Engineer: The target is a PadR family transcriptional regulator: MTIELGIWEIAVLALLREAPLHPYQMQRLLQIRHKAELLALKRGSLYHAIARLVKAELIAVEGTGREGRRPERTTYRVTEKGVEALGEGLRRMVAEPRRESSEFMASMSFLVYLPPAEAAERLEERAQRLEAEIAARKAGLVGASAFLPRIHLVESEYLIAMLTAELGWVRGLADDLWSGDLDWNLDQILAHTQAERAQAAEQAAAKSNAGRKKS

The starting minibinder is: HDDDDDKRRLTSKEIDELFDEIDKIIDKKDEIYKEIEKIIKKSFKSKRHSEKTKEKIAELAEEYGQYEGHQAKLWAFLLQAFRRNNLDDD

Modelled complex:
């Protein structure tokens, strides 16, 4: 049975490509790589991914401490099918963009519910946090580069690039708000909407009355 | 120097100790990040973006980089240890 591999399944397959591991070791190794990316995932997602991979025969039990009755002590290994699935999953993930939602994107969809000046102030606060995060991650990249080849640092390079682009965009939006190039008034918007609903209700009532005359 | 000095297998206890050391480093990096966040929050409330604030953040970022280097060194050692243990299994 072919399953679609998510981020947790790819991570488990990649770890087990290196060595057989039990779930506790997998969890600790995943936590070391990049907390931000994996801490957004629920802890139970690891065991769910293991169960899915076992059912699909992409990983298998190698050994247990007690006849395989203690899942926390169960060592897993990748199968030949699992190695092939890892490669296919990575080729897809690298080549095919997927829509990813973020809390910030959601906040931009609802920005109208803040006054423009407050939105600008919050965006400036965000910009300061982004600047500090970029600085810390750049220093971290320099520190890690002394001990790791670049292939293990590409994820950090990507994150820094994306944060830098977000910073530029956030600053631009804040500038537009301060200049008045972007402006709104929520109370006026809500009053207009209520007036439109009242007119629509009158038109519906008149239409119903007109229909009655035809009968 | 002889690469064979690094070829011994690590015990389960030694591997656990390496993970614990890495966890402590991660905790220190989290503390630095939280300190930077506190400095920014205070700076925004006072509307002060002083050169001293920028210098303090730069010092914390450099300290973060030192911990990242230490973590990377331990991570590289751990990966090599796992490969040696796996290659010597049957």
């Amino acid at each position: 049975m072919t399953i679609e591999l998510g981020i947790w399944e790819i991570a488990v397959l990649a770890l087990l490509r290196e060595a057989p591991l039990h779930p506790y070791q997998m969890q600790r190794l995943l936590q070391i790589r990049h907390k931000a990316e994996l801490l957004a995932l629920k802890r139970g997602s690891l065991y769910h991914a293991i169960a899915r991979l076992v059912k699909a025969e992409l990983i298998a039990v190698e050994g247990t401490g007690r006849e395989g009755r203690r899942p926390e002590r169960t060592t897993y290994r990748v199968t030949e099918k699992g190695v092939e699935a890892l490669g296919e999953g990575l080729r897809r993930m690298v080549a095919e963009p997927r829509r990813e939602s973020s809390e910030f994107m959601a906040s931009m969809s609802f920005l109208v519910y803040l006054p423009p000046a407050e939105a600008a102030e919050r965006l400036e606060e965000r910009a300061q946090r982004l600047e500090a995060e970029i600085a810390a991650r750049k220093a971290g990249l320099v520190g890690a580069s002394a001990f790791l080849p670049r292939i293990h640092l590409v994820e950090s390079e990507y994150l820094i690039a994306m944060l830098t682009a977000e910073l530029g965009w956030v600053r631009g939006l804040a500038d537009d708000l301060w200049s008045g190039d972007l402006d709104w008034n929520l109370d006026q918007i809500l009053a207009h909407t209520q007036a439109e609903r009242a007119q629509a209700a009158e038109q519906a009532a008149a239409k119903s009355n007109a229909g009655r005359k035809k009968s | 120097h002889d690469d064979d000095d690094d070829k011994r297998r690590l015990t389960s206890k030694e591997i656990d100790e390496l993970f614990d050391e890495i966890d402590k480093i991660i905790d220190k990096k989290d503390e630095i990040y939280k300190e930077i966040e506190k400095i920014i929050k205070k700076s925004f409330k006072s509307k002060r973006h002083s050169e001293k604030t920028k210098e303090k953040i730069a010092e914390l970022a450099e300290e973060y980089g030192q911990y990242e280097g230490h973590q990377a060194k331990l991570w590289a050692f751990l990966l090599q240890a796992f490969r040696r243990n796996n290659l010597d299994d049957d």

Analyst: Every structure and binding outcome here is a model's prediction, not a measurement.

Engineer: What do I26→Q and G69→Y do to the binder?

Analyst: The design is predicted to bind more weakly, so both are dropped. In binder helix 2, Q26 loses isoleucine's faint contact with target I32. In helix 3, G69 only grazes target G143, A144 and F147, whereas tyrosine presses against G143 and F147. Binder Q71 also loses its hydrogen bond to the target's I32 backbone. Either edit could be responsible.

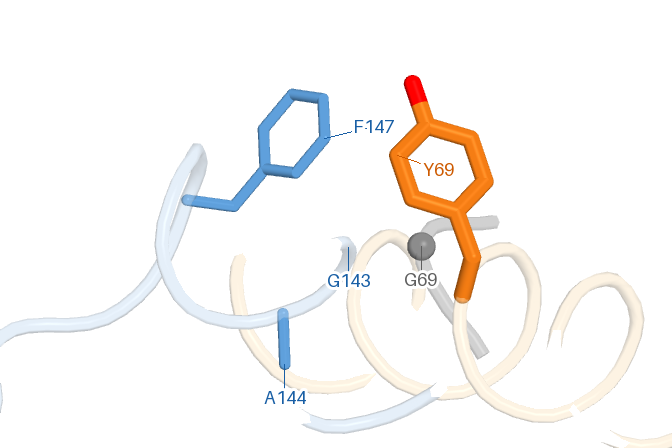
Binder edit G69→Y beside target G143, A144 and F147, with the old side chain gray, the new one orange and target residues blue. Each close-up shows one of several predicted models, with close polar atoms joined by dashes; some don't hold up in repeat predictions, and the text doesn't count them.

Engineer: And F44→I in helix 2?

Analyst: Tighter binding is predicted, and this becomes the parent sequence. Both side chains rest against target E125, so the contacts don't explain the gain. A smaller, branched hydrophobic group may simply fit that helix surface better.

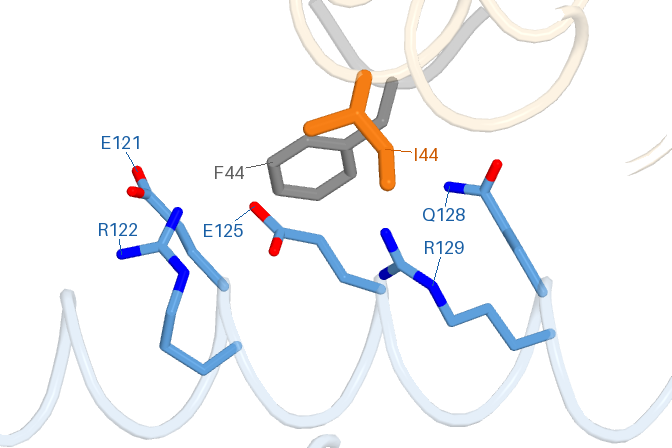
Binder edit F44→I with target E121, R122, E125, Q128 and R129.

Engineer: How about D20→E with I57→V?

Analyst: Predicted binding is about the same, and the parent sequence stays. Binder position 20 gives up a marginal contact with target R28, while valine at 57 still meets target A132. Elsewhere, binder S43 gains a hydrogen bond to target Q128, and binder F19 loses its packing on target L29.

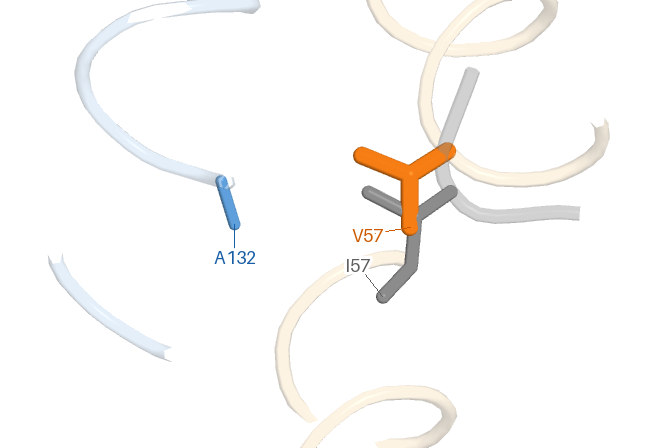
Binder edit I57→V next to target A132.

Engineer: What happens with G69→L and L78→F, both in helix 3?

Analyst: This design is predicted to bind much more weakly and is discarded. Leucine lies against target G143 and F147, and phenylalanine turns a slight contact with target L29 into packing on L29 and I32. However, binder E68 ends up near the like-charged target E37, and binder F19 loses target L29. The added bulk may disturb how the helix sits, though the edits can't be separated here.

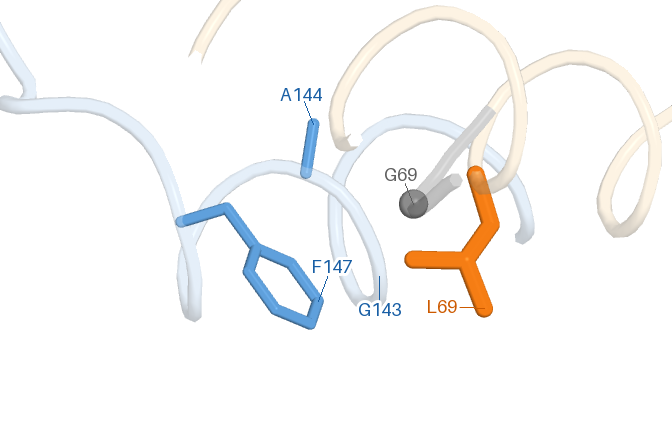
Binder edit G69→L against target G143, A144 and F147.

Engineer: What about I22→L with G69→F?

Analyst: The prediction is weaker binding, so neither is kept. Leucine retains the contact with target I32. Phenylalanine reaches target G143, A146 and F147, and the binder shifts on the target. Each design that enlarges position 69 has lost ground, but always with a second edit present.

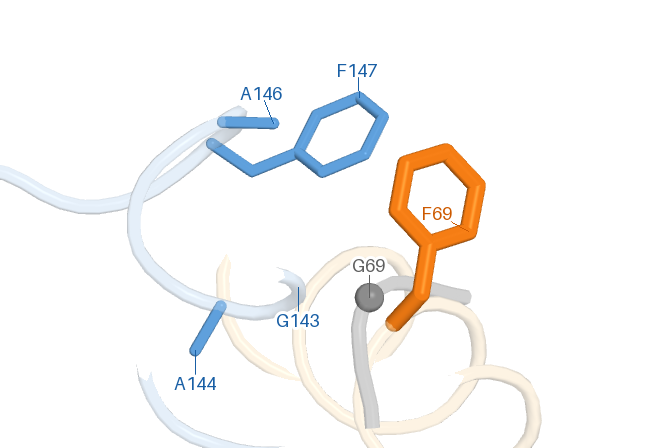
Binder edit G69→F among target G143, A144, A146 and F147.

Engineer: How do D30→N and I40→V fare in helix 2?

Analyst: Together they are predicted to bind more tightly, giving a new parent sequence. Position 30 has no lasting target contact either way. At 40, isoleucine touches target R129, while valine touches Q128 as well. Binder Y33 gains packing on target A136, binder I44 on target R129, and binder S43 hydrogen-bonds to target Q128, although binder E37 loses its salt bridge to R129. The shorter valine may let the helices settle together, but removing the charge at 30 could also matter.

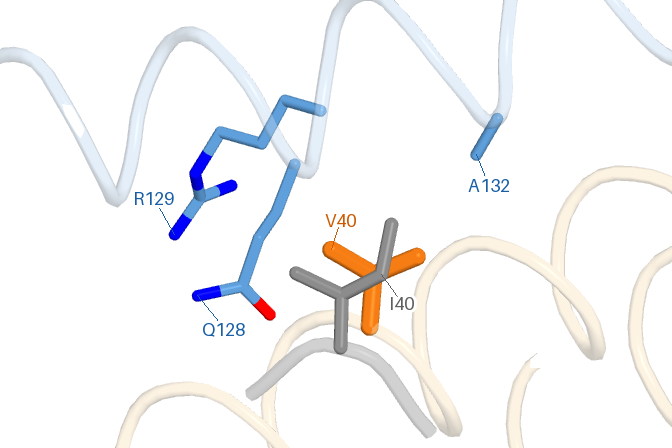
Binder edit I40→V with target Q128, R129 and A132.

Engineer: And I44→N combined with A61→M?

Analyst: Far weaker binding is predicted, with no reliable placement of the binder, so the parent sequence stands. There, I44 covers target E125, Q128 and R129, and binder A61 faces target A135. Asparagine may sacrifice hydrophobic packing, or methionine may be too long for its space. There are no dependable new contacts to decide between them.

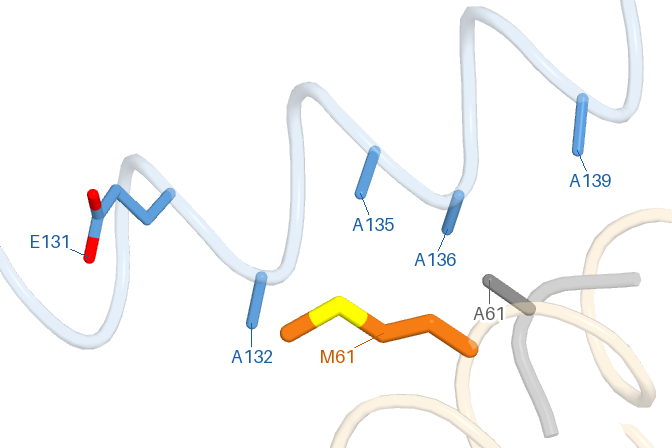
Binder edit A61→M near target E131, A132, A135, A136 and A139.

Engineer: What comes of A61→V with W75→A?

Analyst: Predicted binding hardly changes, and neither edit is carried forward. Valine adds target A136 to the contact with A135. Binder W75 spans target L29, I32, R33 and L148, whereas alanine only brushes I32. Either the tryptophan matters less than its contacts suggest, or valine makes up for the loss.

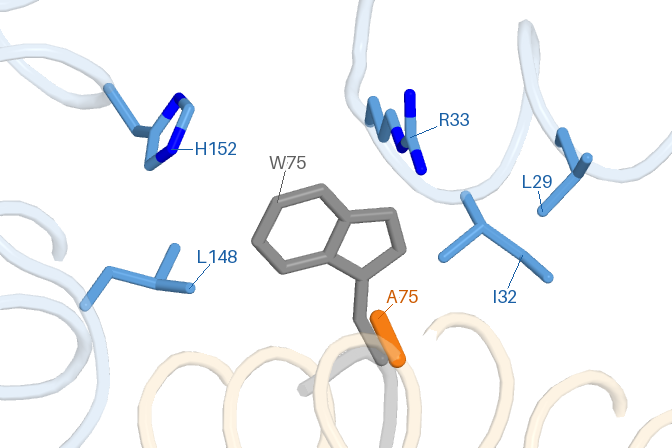
Binder edit W75→A with target L29, I32, R33, L148 and H152.

Engineer: What about K41→S and K73→Q?

Analyst: The design is expected to bind about as well as the parent sequence, which stays. Serine forms a hydrogen bond to target R129 where lysine had no persistent contact, while binder S43 loses its bond to target Q128. Glutamine at 73 lies against target F147 just as lysine does, so a positive charge seems dispensable there.

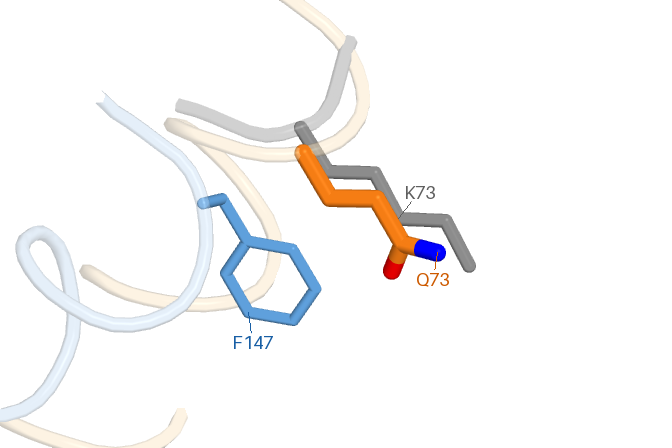
Binder edit K73→Q beside target F147.

Engineer: And I44→R with K73→E?

Analyst: That pair is predicted to bind much more weakly and is dropped. Arginine gives up isoleucine's packing on target E125, Q128 and R129 and sits close to target R122, another positive charge. Glutamate at 73 still touches target F147. Lost packing and repulsion at 44 are the likelier cause, though neither edit is isolated.

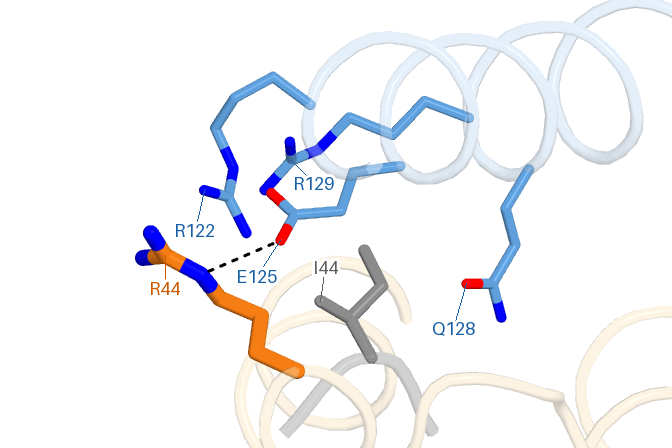
Binder edit I44→R with target R122, E125, Q128 and R129.

Engineer: What does G69→L do alone?

Analyst: By itself it weakens predicted binding sharply, so glycine stays. Leucine again packs against target G143 and F147, but binder Y33 loses target A136, and binder loop residue H49 loses its hydrogen bond to target Q128. Glycine probably lets helix 3 approach the target helix closely, while a bulky side chain acts as a wedge and costs contacts farther away. That also fits the tyrosine and phenylalanine designs.

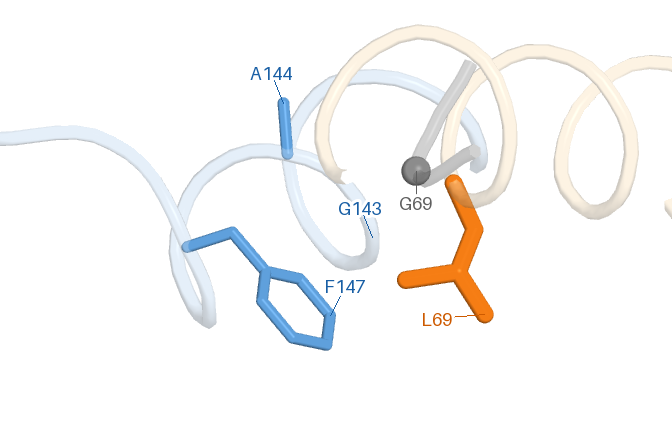
Binder edit G69→L facing target G143, A144 and F147.

Engineer: How about D23→E and L79→M?

Analyst: These are predicted to tighten binding, and both enter the parent sequence. Glutamate keeps aspartate's salt bridge to target R28, and methionine, like leucine, only skims target E18. Binder D16 and D20 now also form salt bridges with R28, and binder I26 packs against target I32. Hydrogen bonds from binder F19 to target R28 and binder E68 to target H34 are lost. The longer glutamate may help the acids gather around the arginine, but the gain belongs to the pair.

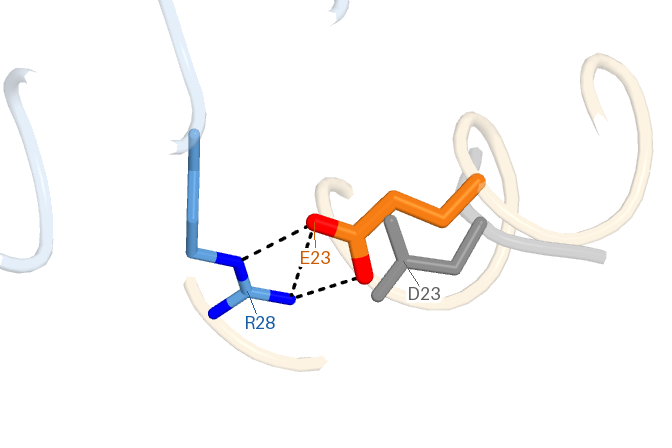
Binder edit D23→E next to target R28.

Engineer: What follows from E31→D with A72→T?

Analyst: The design is predicted to bind more weakly, and the parent sequence is unchanged. Binder position 31 stays clear of the target. Threonine at 72 adds target F147 to alanine's contacts with A144 and L148. It may crowd this snug spot or bury a hydroxyl, although both new residues also favor helices less than those they replace.

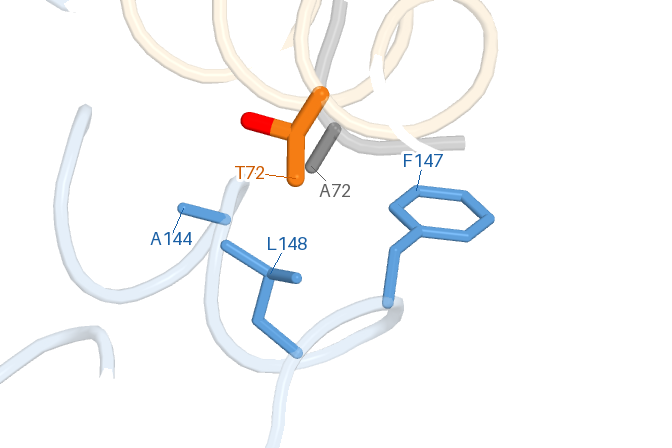
Binder edit A72→T with target A144, F147 and L148.

Engineer: And E68→Q with F82→I?

Analyst: No real change in binding is predicted, so neither is adopted. Glutamine sits against target G140 as glutamate does. Isoleucine trades phenylalanine's packing on target loop residue L21 for glancing contacts with A19, L21 and L29, while binder N86 picks up target P20.

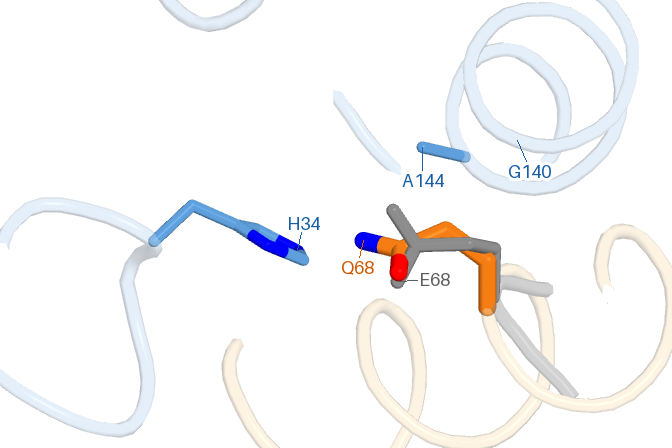
Binder edit E68→Q near target H34, G140 and A144.

Engineer: What does I22→T do?

Analyst: Predicted binding stays level, and isoleucine is retained. Threonine, similarly branched but more polar, still packs against target I32, so this contact appears to tolerate a hydroxyl.

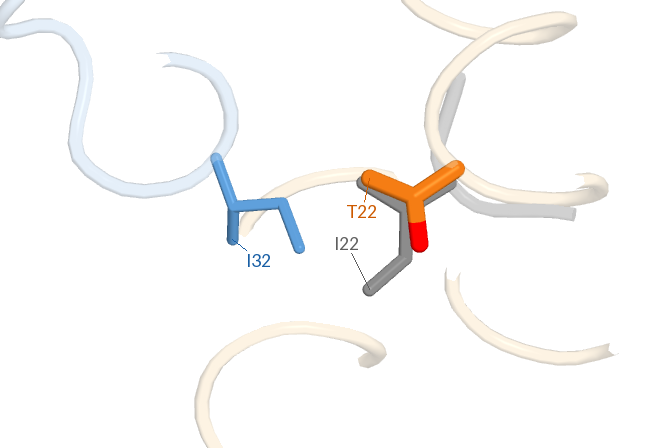
Binder edit I22→T beside target I32.

Engineer: Which design is best overall?

Analyst: The one carrying D23→E, D30→N, I40→V, F44→I and L79→M. It is predicted to bind far more tightly than the start, with a confidently modelled interface: HDDDDDKRRLTSKEIDELFDEIEKIIDKKNEIYKEIEKIVKKSIKSKRHSEKTKEKIAELAEEYGQYEGHQAKLWAFLMQAFRRNNLDDD

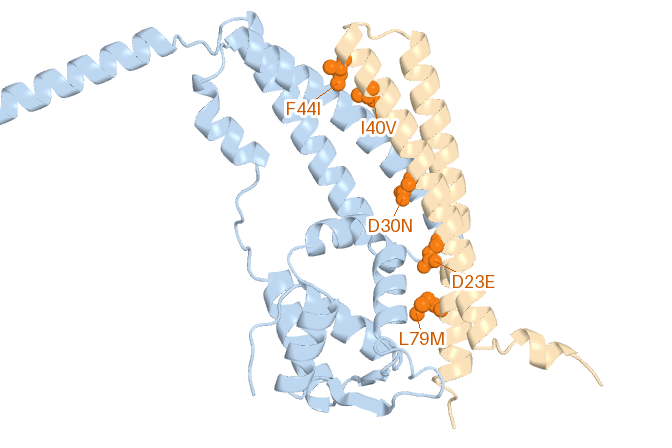
The whole final complex, with the target pale blue, the binder pale orange and side chains that differ from the start as orange spheres.

Engineer: So what does this target want from a binder?

Analyst: The predictions favor acids at binder positions 16, 20 and 23 around target R28. Beside them, binder F19, I22, I26 and W75 cover target I32, with Q71 hydrogen-bonding to its backbone, though tryptophan is not shown to be essential. Along target E125, Q128 and R129, they favor compact, branched hydrophobic residues, binder V40 and I44, with S43 and H49 hydrogen-bonding to Q128.

Where the target helix presents alanines and glycines, from A135 to A144, they favor small binder residues: alanine or valine at 61, alanine at 72 and above all glycine at 69. Binder positions 22, 68, 73 and 82 look more forgiving. The clearest thing to avoid is bulk at 69. Polar or positive residues at 44, methionine at 61 and threonine at 72 are also suspect, though each appears only alongside another edit.